# Fitting a Minibinder Around a Loop Tryptophan

A tryptophan in a loop was the most distinctive residue of the binding site on the target, a DUF2267 domain-containing protein. An 88-residue minibinder faced it with helices 1 and 3. All structures and binding outcomes described here were computed, not measured.

Target sequence: MPVPVEYQRASDDFYRYLIDARDTAGLWSTHVTYTMTQGVFQTFRRRLSTEDAIAFANVLPICLKALFVTDWNTNEPQKPFETREEMTKEVKSLRREHNFSTETAIRDVATVLRRYVDEEAFDRVLAQLPDGAFDFWEV

Starting binder: SEKFYNLKRRFKSLKAFLEELKEKYKDLKYSEKVKKLFKEIEEMIEEIEKLIKIEDIPKIEEILDKAAEKMIELFEQLEFEKKEEEAQ

Co-folded model of the target and the binder:
């Protein structure tokens, strides 16, 4: 068949991620976990150069890779990594009218995302990113 | 069970969100569509509370999934009507 297996399964794998994240975070719907995941990705992405962001995106499953680059304004100034508390406030402020992120959003997304990536490859790419990137995804 | 625990957490979150919507849109003049959506969700919440007492996990999940779909519809309709009111 002409379509690789990972593409054939992409939407089902994304839905499995969303259900897992919903249950881990204790949220009422996968729609809410979608917006929480996007907020965490946007917060992390702001701390990376475009090249580093692409390197990170390459270890993500297909649909999460797509979500990671969605609505990306590459002209925004790069921010330094901050405390988890400060970055969680940033996650909660993104898309203010449609953001339902919890106080544990970064930890919850990190916990679930690690179940859907090759963790060795994931940690390897994080080690090559700026200081703070590895700690951002620690659970 | 872990599934029952997770369903109760989802239910608590759904109820909290409904109260947030009531507060956020308290000054909006509700359409009949919005009033119906609130009523439907409140009826589903009452049913889930009964089902929790007898631990009917499959039925709790079924109704909770339906309530979540209605909640998204309610939120989107409230946002639409708020923007329409502000544009006047």
């Amino acid at each position: 068949m002409p379509v690789p297996v990972e593409y054939q399964r992409a939407s089902d794998d994304f839905y499995r991620y969303l259900i897992d994240a919903r249950d881990t975070a204790g949220l009422w719907s996968t729609h809410v976990t979608y917006t929480m995941t996007q907020g965490v990705f946007q917060t992390f992405r702001r701390r990376l150069s475009t090249e580093d962001a692409i390197a990170f995106a390459n270890v993500l499953p297909i649909c999460l890779k797509a979500l990671f680059v969605t609505d990306w304004n590459t002209n925004e100034p790069q921010k330094p990594f901050e405390t988890r508390e400060e970055m969680t406030k940033e996650v909660k402020s993104l898309r203010r009218e449609h953001n339902f992120s919890t106080e544990t959003a970064i930890r919850d997304v990190a916990t679930v995302l690690r179940r859907y990536v090759d963790e060795e490859a994931f940690d390897r790419v994080l080690a090559q990113l700026p200081d703070g990137a590895f700690d951002f995804w620690e659970v | 069970s872990e599934k029952f625990y997770n369903l109760k957490r989802r239910f608590k979150s759904l109820k909290a969100f409904l109260e947030e919507l009531k507060e956020k849109y308290k000054d909006l003049k509700y359409s009949e569509k919005v009033k119906k959506l609130f009523k439907e969700i409140e009826e589903m919440i009452e049913e889930i509370e009964k089902l929790i007492k007898i631990e009917d996990i499959p039925k709790i999940e079924e109704i909770l999934d339906k309530a979540a779909e209605k909640m998204i519809e309610l939120f989107e309709q409230l946002e639409f009507e708020k923007k329409e009111e502000e544009a006047q």

In the starting model, that tryptophan, Trp28, lay against the binder's Ser13, Leu14 and Phe17 on helix 1 and Ala68, Met71 and Ile72 on helix 3. Each variant was made by mutating the running best, initially this starting binder, and was compared with it.

## The pocket around Trp28

The first variant combined phenylalanine 17 to leucine, lysine 24 to arginine, alanine 68 to proline and isoleucine 72 to valine. Phe17, Ala68 and Ile72 had all touched the target's Trp28, while Lys24 had grazed its Glu97. Together, the mutations were expected to weaken the complex greatly. No reliable binding arrangement emerged. Proline may have distorted helix 3, but its effect could not be separated from the others.

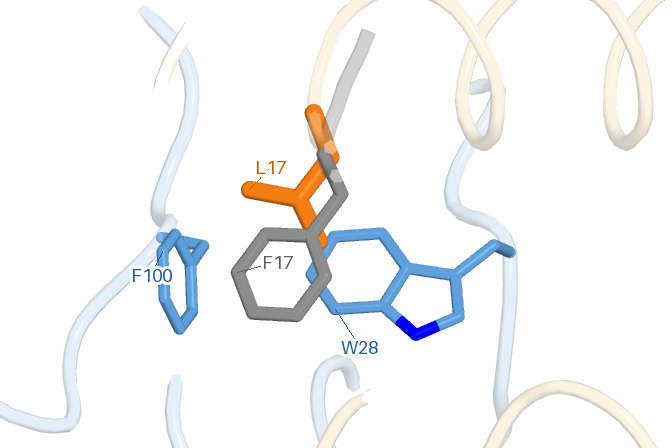
Phenylalanine 17 to leucine, with the old side chain in gray, the new one in orange and the target's Trp28 and Phe100 in blue. In every panel, a dashed line is a polar contact in that particular model; some don't hold up in repeat predictions, and the text doesn't count them.

Phenylalanine 17 to leucine was then made alone, replacing a ring that had rested against the target's Trp28 and Phe100. Judged against the running best, the predicted hold was much looser. Leucine still reached both residues, but the binder's Ser13 lost its packing against the target's Leu27 and Trp28. A flat ring probably fitted these aromatic neighbors better than a branched side chain.

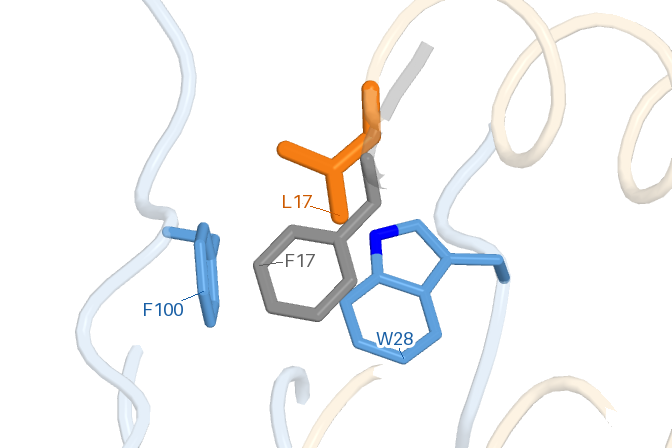
Phenylalanine 17 to leucine beside the target's Trp28 and Phe100.

## Along helix 1

Another variant joined asparagine 6 to aspartate, arginine 9 to alanine, arginine 10 to lysine and serine 13 to phenylalanine. The original residues had lined the target from Arg22 to Trp28, with Arg9 hydrogen bonding to its backbone at Asp23. Binding was predicted to be far looser than for the running best. The binder could not be placed with confidence. Losing the arginine's hydrogen bond or crowding the loop with phenylalanine were both plausible causes.

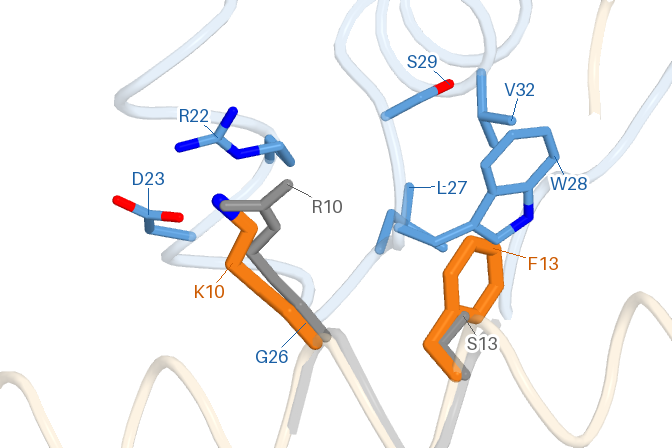
Arginine 10 to lysine and serine 13 to phenylalanine, superimposed on the earlier pose near the target's Arg22, Leu27 and Trp28.

Arginine 10 to glutamine removed a positive side chain that had lain against the target's likewise positive Arg22. The model suggested that this left affinity lower than before. Glutamine touched Arg22 and Trp28 and hydrogen bonded to the Trp28 backbone, and the binder's Glu76 gained a bond to the target's His98. Only the packing of the binder's Ser13 on the target's Leu27 was lost, so the contacts did not readily explain the result.

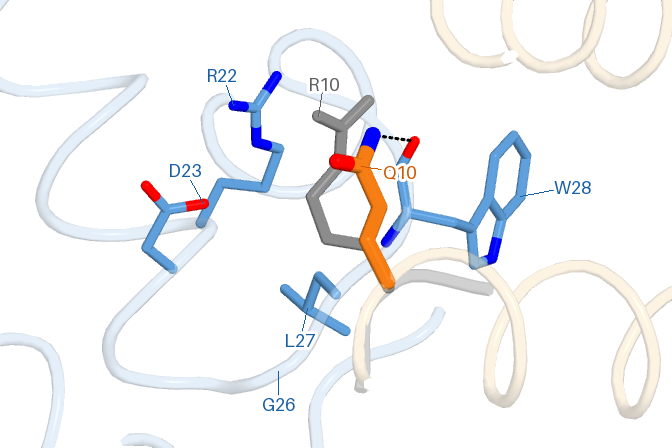
Arginine 10 to glutamine near the target's Arg22, Leu27 and Trp28.

Glutamate 20 to tyrosine altered a helix 1 position that had made no lasting contact with the target. It was a predicted gain for binding and was carried forward. Tyrosine packed against the target's Phe100, while the binder's Arg9 and Ser13 gained hydrogen bonds to the target backbone at Ala25 and Trp28, respectively. The added ring probably widened the nonpolar interface and helped seat the helix.

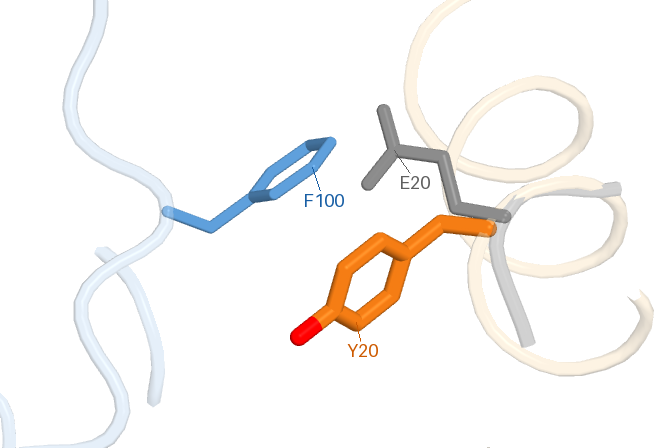
Glutamate 20 to tyrosine beside the target's Phe100.

Next came arginine 9 to proline, serine 13 to alanine, leucine 14 to alanine and phenylalanine 75 to alanine. Arg9 had bonded to the target backbone, Ser13 and Leu14 had touched its Trp28, and Phe75, on helix 3, had met its His98. The set was expected to weaken the complex severely. The binder shifted, Pro9 made no stable contact and Ala14 only brushed Trp28. New contacts from the binder's Arg10, Ile72 and Ala75 apparently could not make up for the lost hydrogen bonds and bulk.

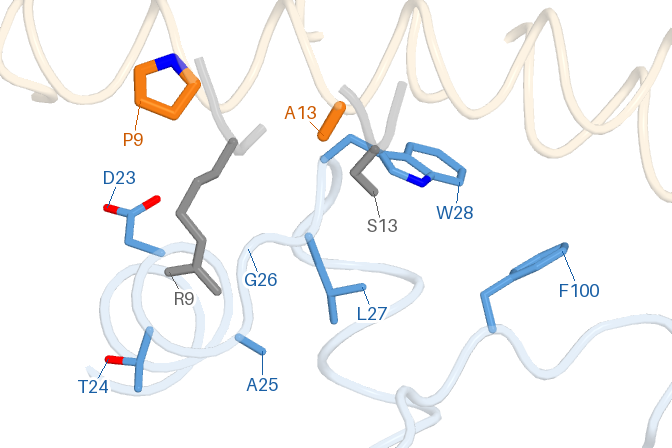
Serine 13 to alanine and arginine 9 to proline, with the target's Asp23 through Trp28 and Phe100.

Arginine 9 to lysine kept the charge of a residue that had hydrogen bonded to the target backbone at Asp23, Thr24 and Ala25. The modelled hold was looser than that of the running best. Lysine still lay against the target's Gly26 but made none of those bonds. Arginine's broad guanidinium group can reach several carbonyl oxygens at once, which probably mattered more than charge alone.

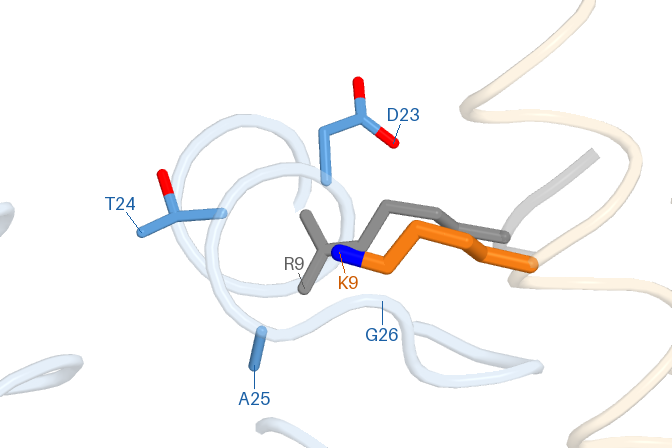
Arginine 9 to lysine facing the target's Asp23, Thr24, Ala25 and Gly26.

## Along helix 3

Alanine 68 to methionine lengthened a small side chain that had sat directly against the target's Trp28. The computed binding was much weaker, and no dependable pose was found. The likely reason was crowding: where a methyl group already reached the tryptophan, a longer chain would have competed with it for space.

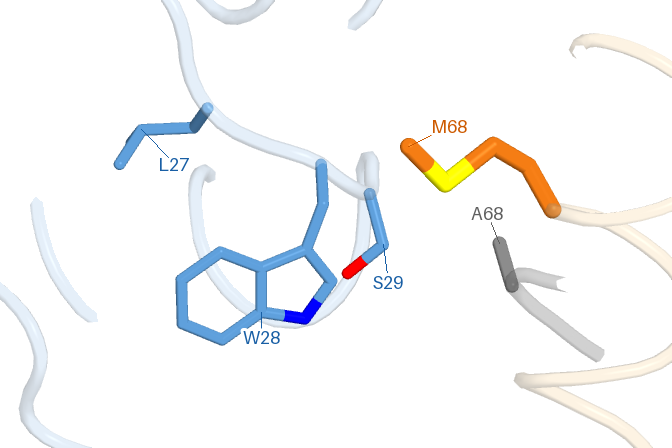
Alanine 68 to methionine near the target's Leu27, Trp28 and Ser29.

Phenylalanine 75 to tryptophan enlarged a ring that had touched only the target's His98 in the running best. The model put affinity higher than before, and the mutation was kept alongside Tyr20. Trp75 packed against the target's Trp28, His31 and Val32, although the binder's Arg9 lost its bond to the target's Asp23. The larger ring seemed to cover surface that phenylalanine had not reached.

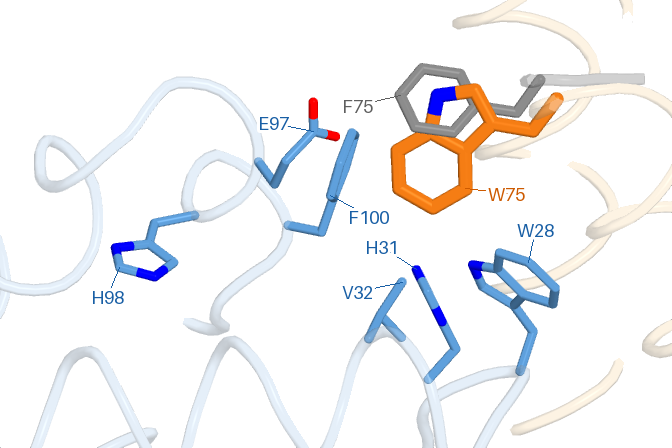
Phenylalanine 75 to tryptophan among the target's Trp28, His31, Val32 and His98.

Glutamate 79 to isoleucine replaced an acidic residue that by then had no persistent target contact. It was a predicted loss for binding. Yet isoleucine packed against the target's Glu97 and His98, and the binder's Arg9 and Trp75 each gained a hydrogen bond to the target backbone. These gains did not explain the outcome, though placing a nonpolar group against polar residues may have carried a cost.

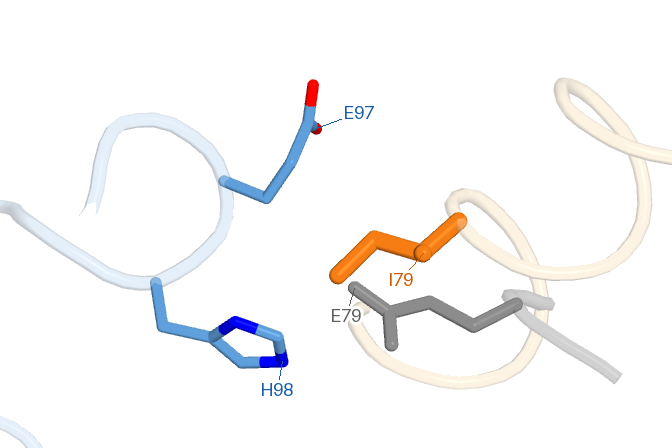
Glutamate 79 to isoleucine beside the target's Glu97 and His98.

## The pocket and its rim

One variant combined leucine 14 to phenylalanine, phenylalanine 17 to tyrosine, alanine 68 to histidine and glutamate 79 to aspartate. The first three positions had all touched the target's Trp28, whereas Glu79 had no regular partner. The combination was expected to weaken the complex greatly. Tyr17 and His68 hydrogen bonded to the target's His98 and Ser29, respectively, but the binder's Ile72 lost contact with Trp28, and its Asp79 lay near the target's similarly charged Glu97. Three enlarged side chains may have overfilled the pocket.

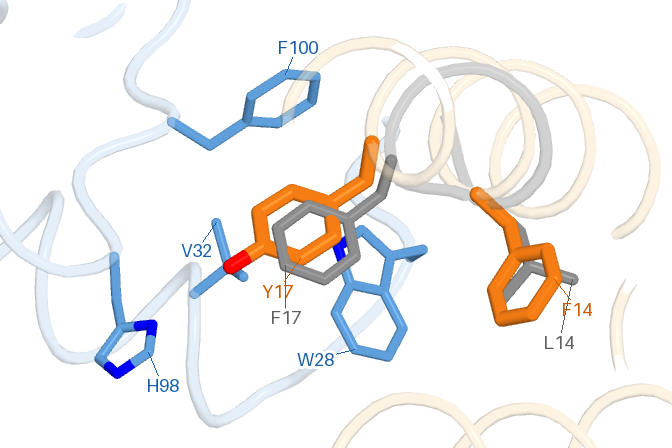
Phenylalanine 17 to tyrosine and leucine 14 to phenylalanine, with the target's Trp28, Val32, His98 and Phe100.

Lysine 24 to arginine changed a helix 1 residue with no sustained contact across the interface. The predicted hold was neither appreciably firmer nor looser, and lysine was retained. Arginine found no steady partner either, which probably explained why the exchange mattered so little.

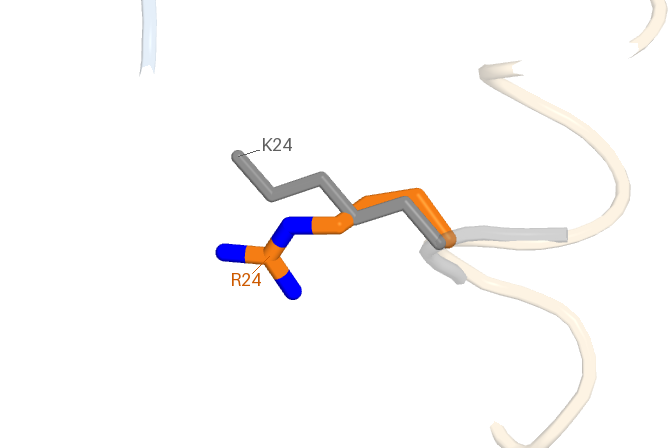
Lysine 24 to arginine, with no target residue near enough to be shown.

Leucine 14 to threonine, tyrosine 20 to glutamine, alanine 68 to valine and tryptophan 75 to valine were made together. Tyr20 had rested on the target's Phe100, and the other three on its Trp28. Binding was predicted to be far looser, and the model settled on no trustworthy arrangement. Removing two aromatic rings while introducing beta-branched residues, which suit helices poorly, could have undermined the pocket in several ways.

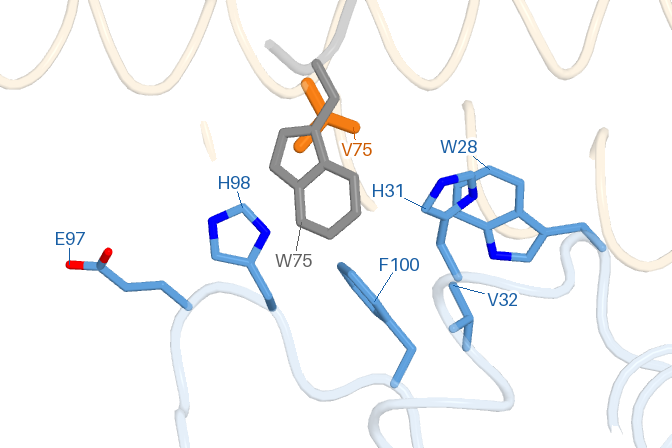
Tryptophan 75 to valine near the target's Trp28, His31, Val32 and His98.

Another set comprised asparagine 6 to isoleucine, phenylalanine 17 to histidine, isoleucine 72 to tyrosine and glutamate 76 to methionine. Asn6 had grazed the target's Asp23, Phe17 had touched its Trp28 and Phe100, Ile72 had met its Trp28 and His31, and Glu76 had lacked a stable contact. The model suggested higher affinity than before, and all four mutations were carried forward. His17 kept both aromatic partners and added a hydrogen bond to Trp28. Ile6 packed against Asp23, Tyr72 preserved its predecessor's contacts, and Met76 brushed the target's His98. Histidine may have helped by combining a flat ring with a polar group, but no variant isolated its contribution.

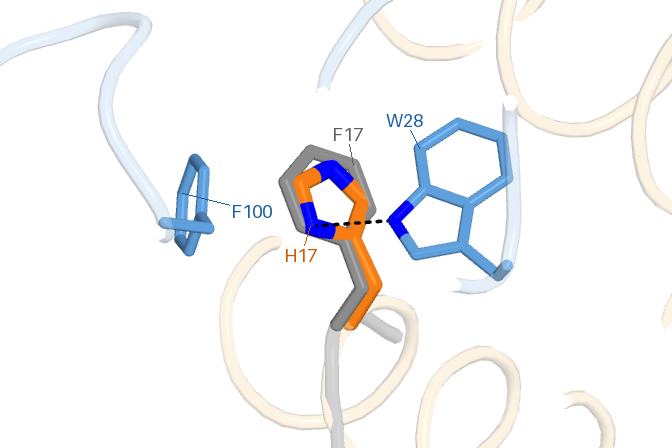
Phenylalanine 17 to histidine beside the target's Trp28 and Phe100.

A further variant carried arginine 9 to methionine, arginine 10 to serine, tyrosine 20 to valine and tryptophan 75 to histidine. On the target, the arginines had engaged Arg22 and Thr24 through Gly26, Tyr20 had touched Phe100, and Trp75 had spanned Trp28, Val32, His98 and Phe100. This was a large predicted loss for binding, with no reliable pose. Backbone bonding and aromatic packing had probably been weakened together.

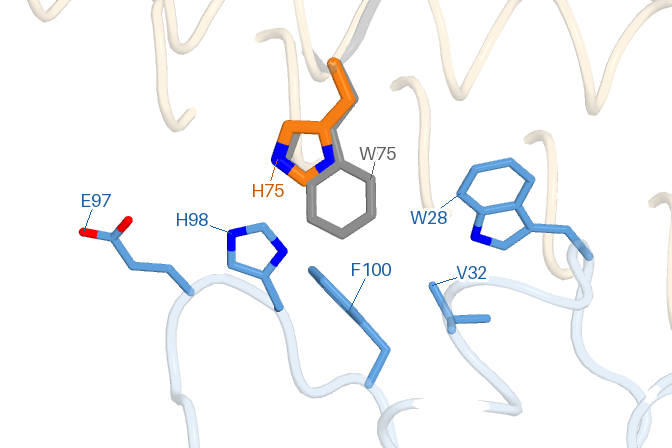
Tryptophan 75 to histidine, superimposed on the earlier pose near the target's Trp28, Val32, His98 and Phe100.

Arginine 9 to histidine shortened the side chain that had bonded to the target backbone at Thr24 and Ala25. It was expected to weaken the complex. Histidine made neither bond and only grazed the target's Gly26. As with lysine, the result suggested that this position relied on arginine's reach and multiple hydrogen bond donors.

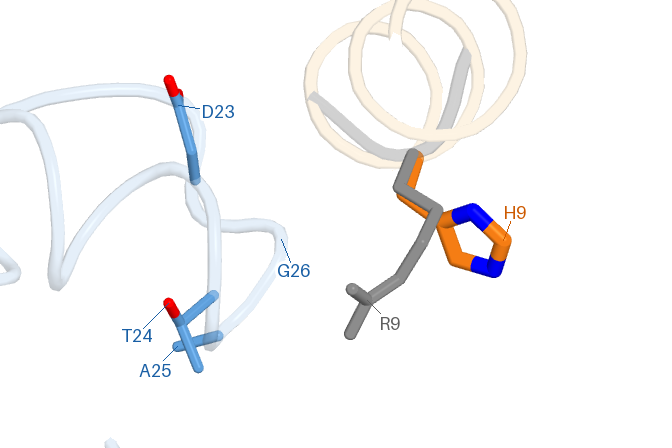
Arginine 9 to histidine facing the target's Asp23, Thr24, Ala25 and Gly26.

## The whole interface

The best design overall carried asparagine 6 to isoleucine, phenylalanine 17 to histidine, glutamate 20 to tyrosine, isoleucine 72 to tyrosine, phenylalanine 75 to tryptophan and glutamate 76 to methionine. Its interface was modelled with confidence, and it was predicted to bind far better than the starting binder.

Final binder: SEKFYILKRRFKSLKAHLEYLKEKYKDLKYSEKVKKLFKEIEEMIEEIEKLIKIEDIPKIEEILDKAAEKMYELWMQLEFEKKEEEAQ

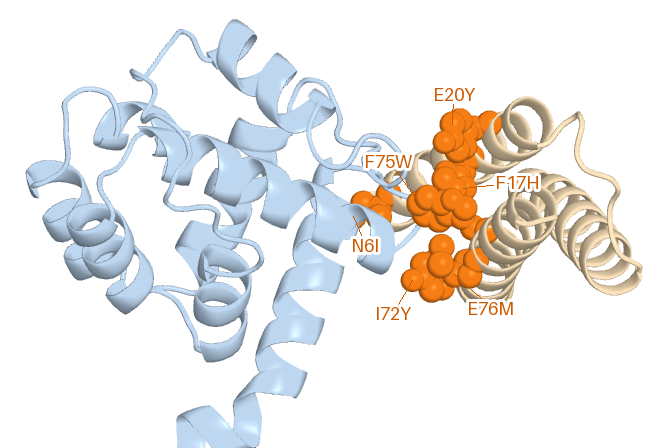
The final complex, with the target in pale blue, the binder in pale orange and side chains that differ from the start as orange spheres.

The predictions favored a binder that enclosed the target's Trp28 without crowding it. That meant a small alanine at binder position 68, a flat ring at 17 and a broad tryptophan at 75, with Leu14, Met71 and Tyr72 completing the pocket. Beyond it, they favored tyrosine at 20 to cover the target's Phe100 and arginine at 9 to bond with the target backbone, which the binder's Ser13 also engaged. Arginine at 10 and glutamate at 79 fared better than their uncharged single replacements, despite nearby like charges.

The predictions argued against bulk at position 68, leucine at 17, and lysine or histidine at 9. Extra contacts did not by themselves improve predicted binding. The favored variants added aromatic surface around the target's Trp28 and Phe100 while keeping hydrogen bonds to its backbone.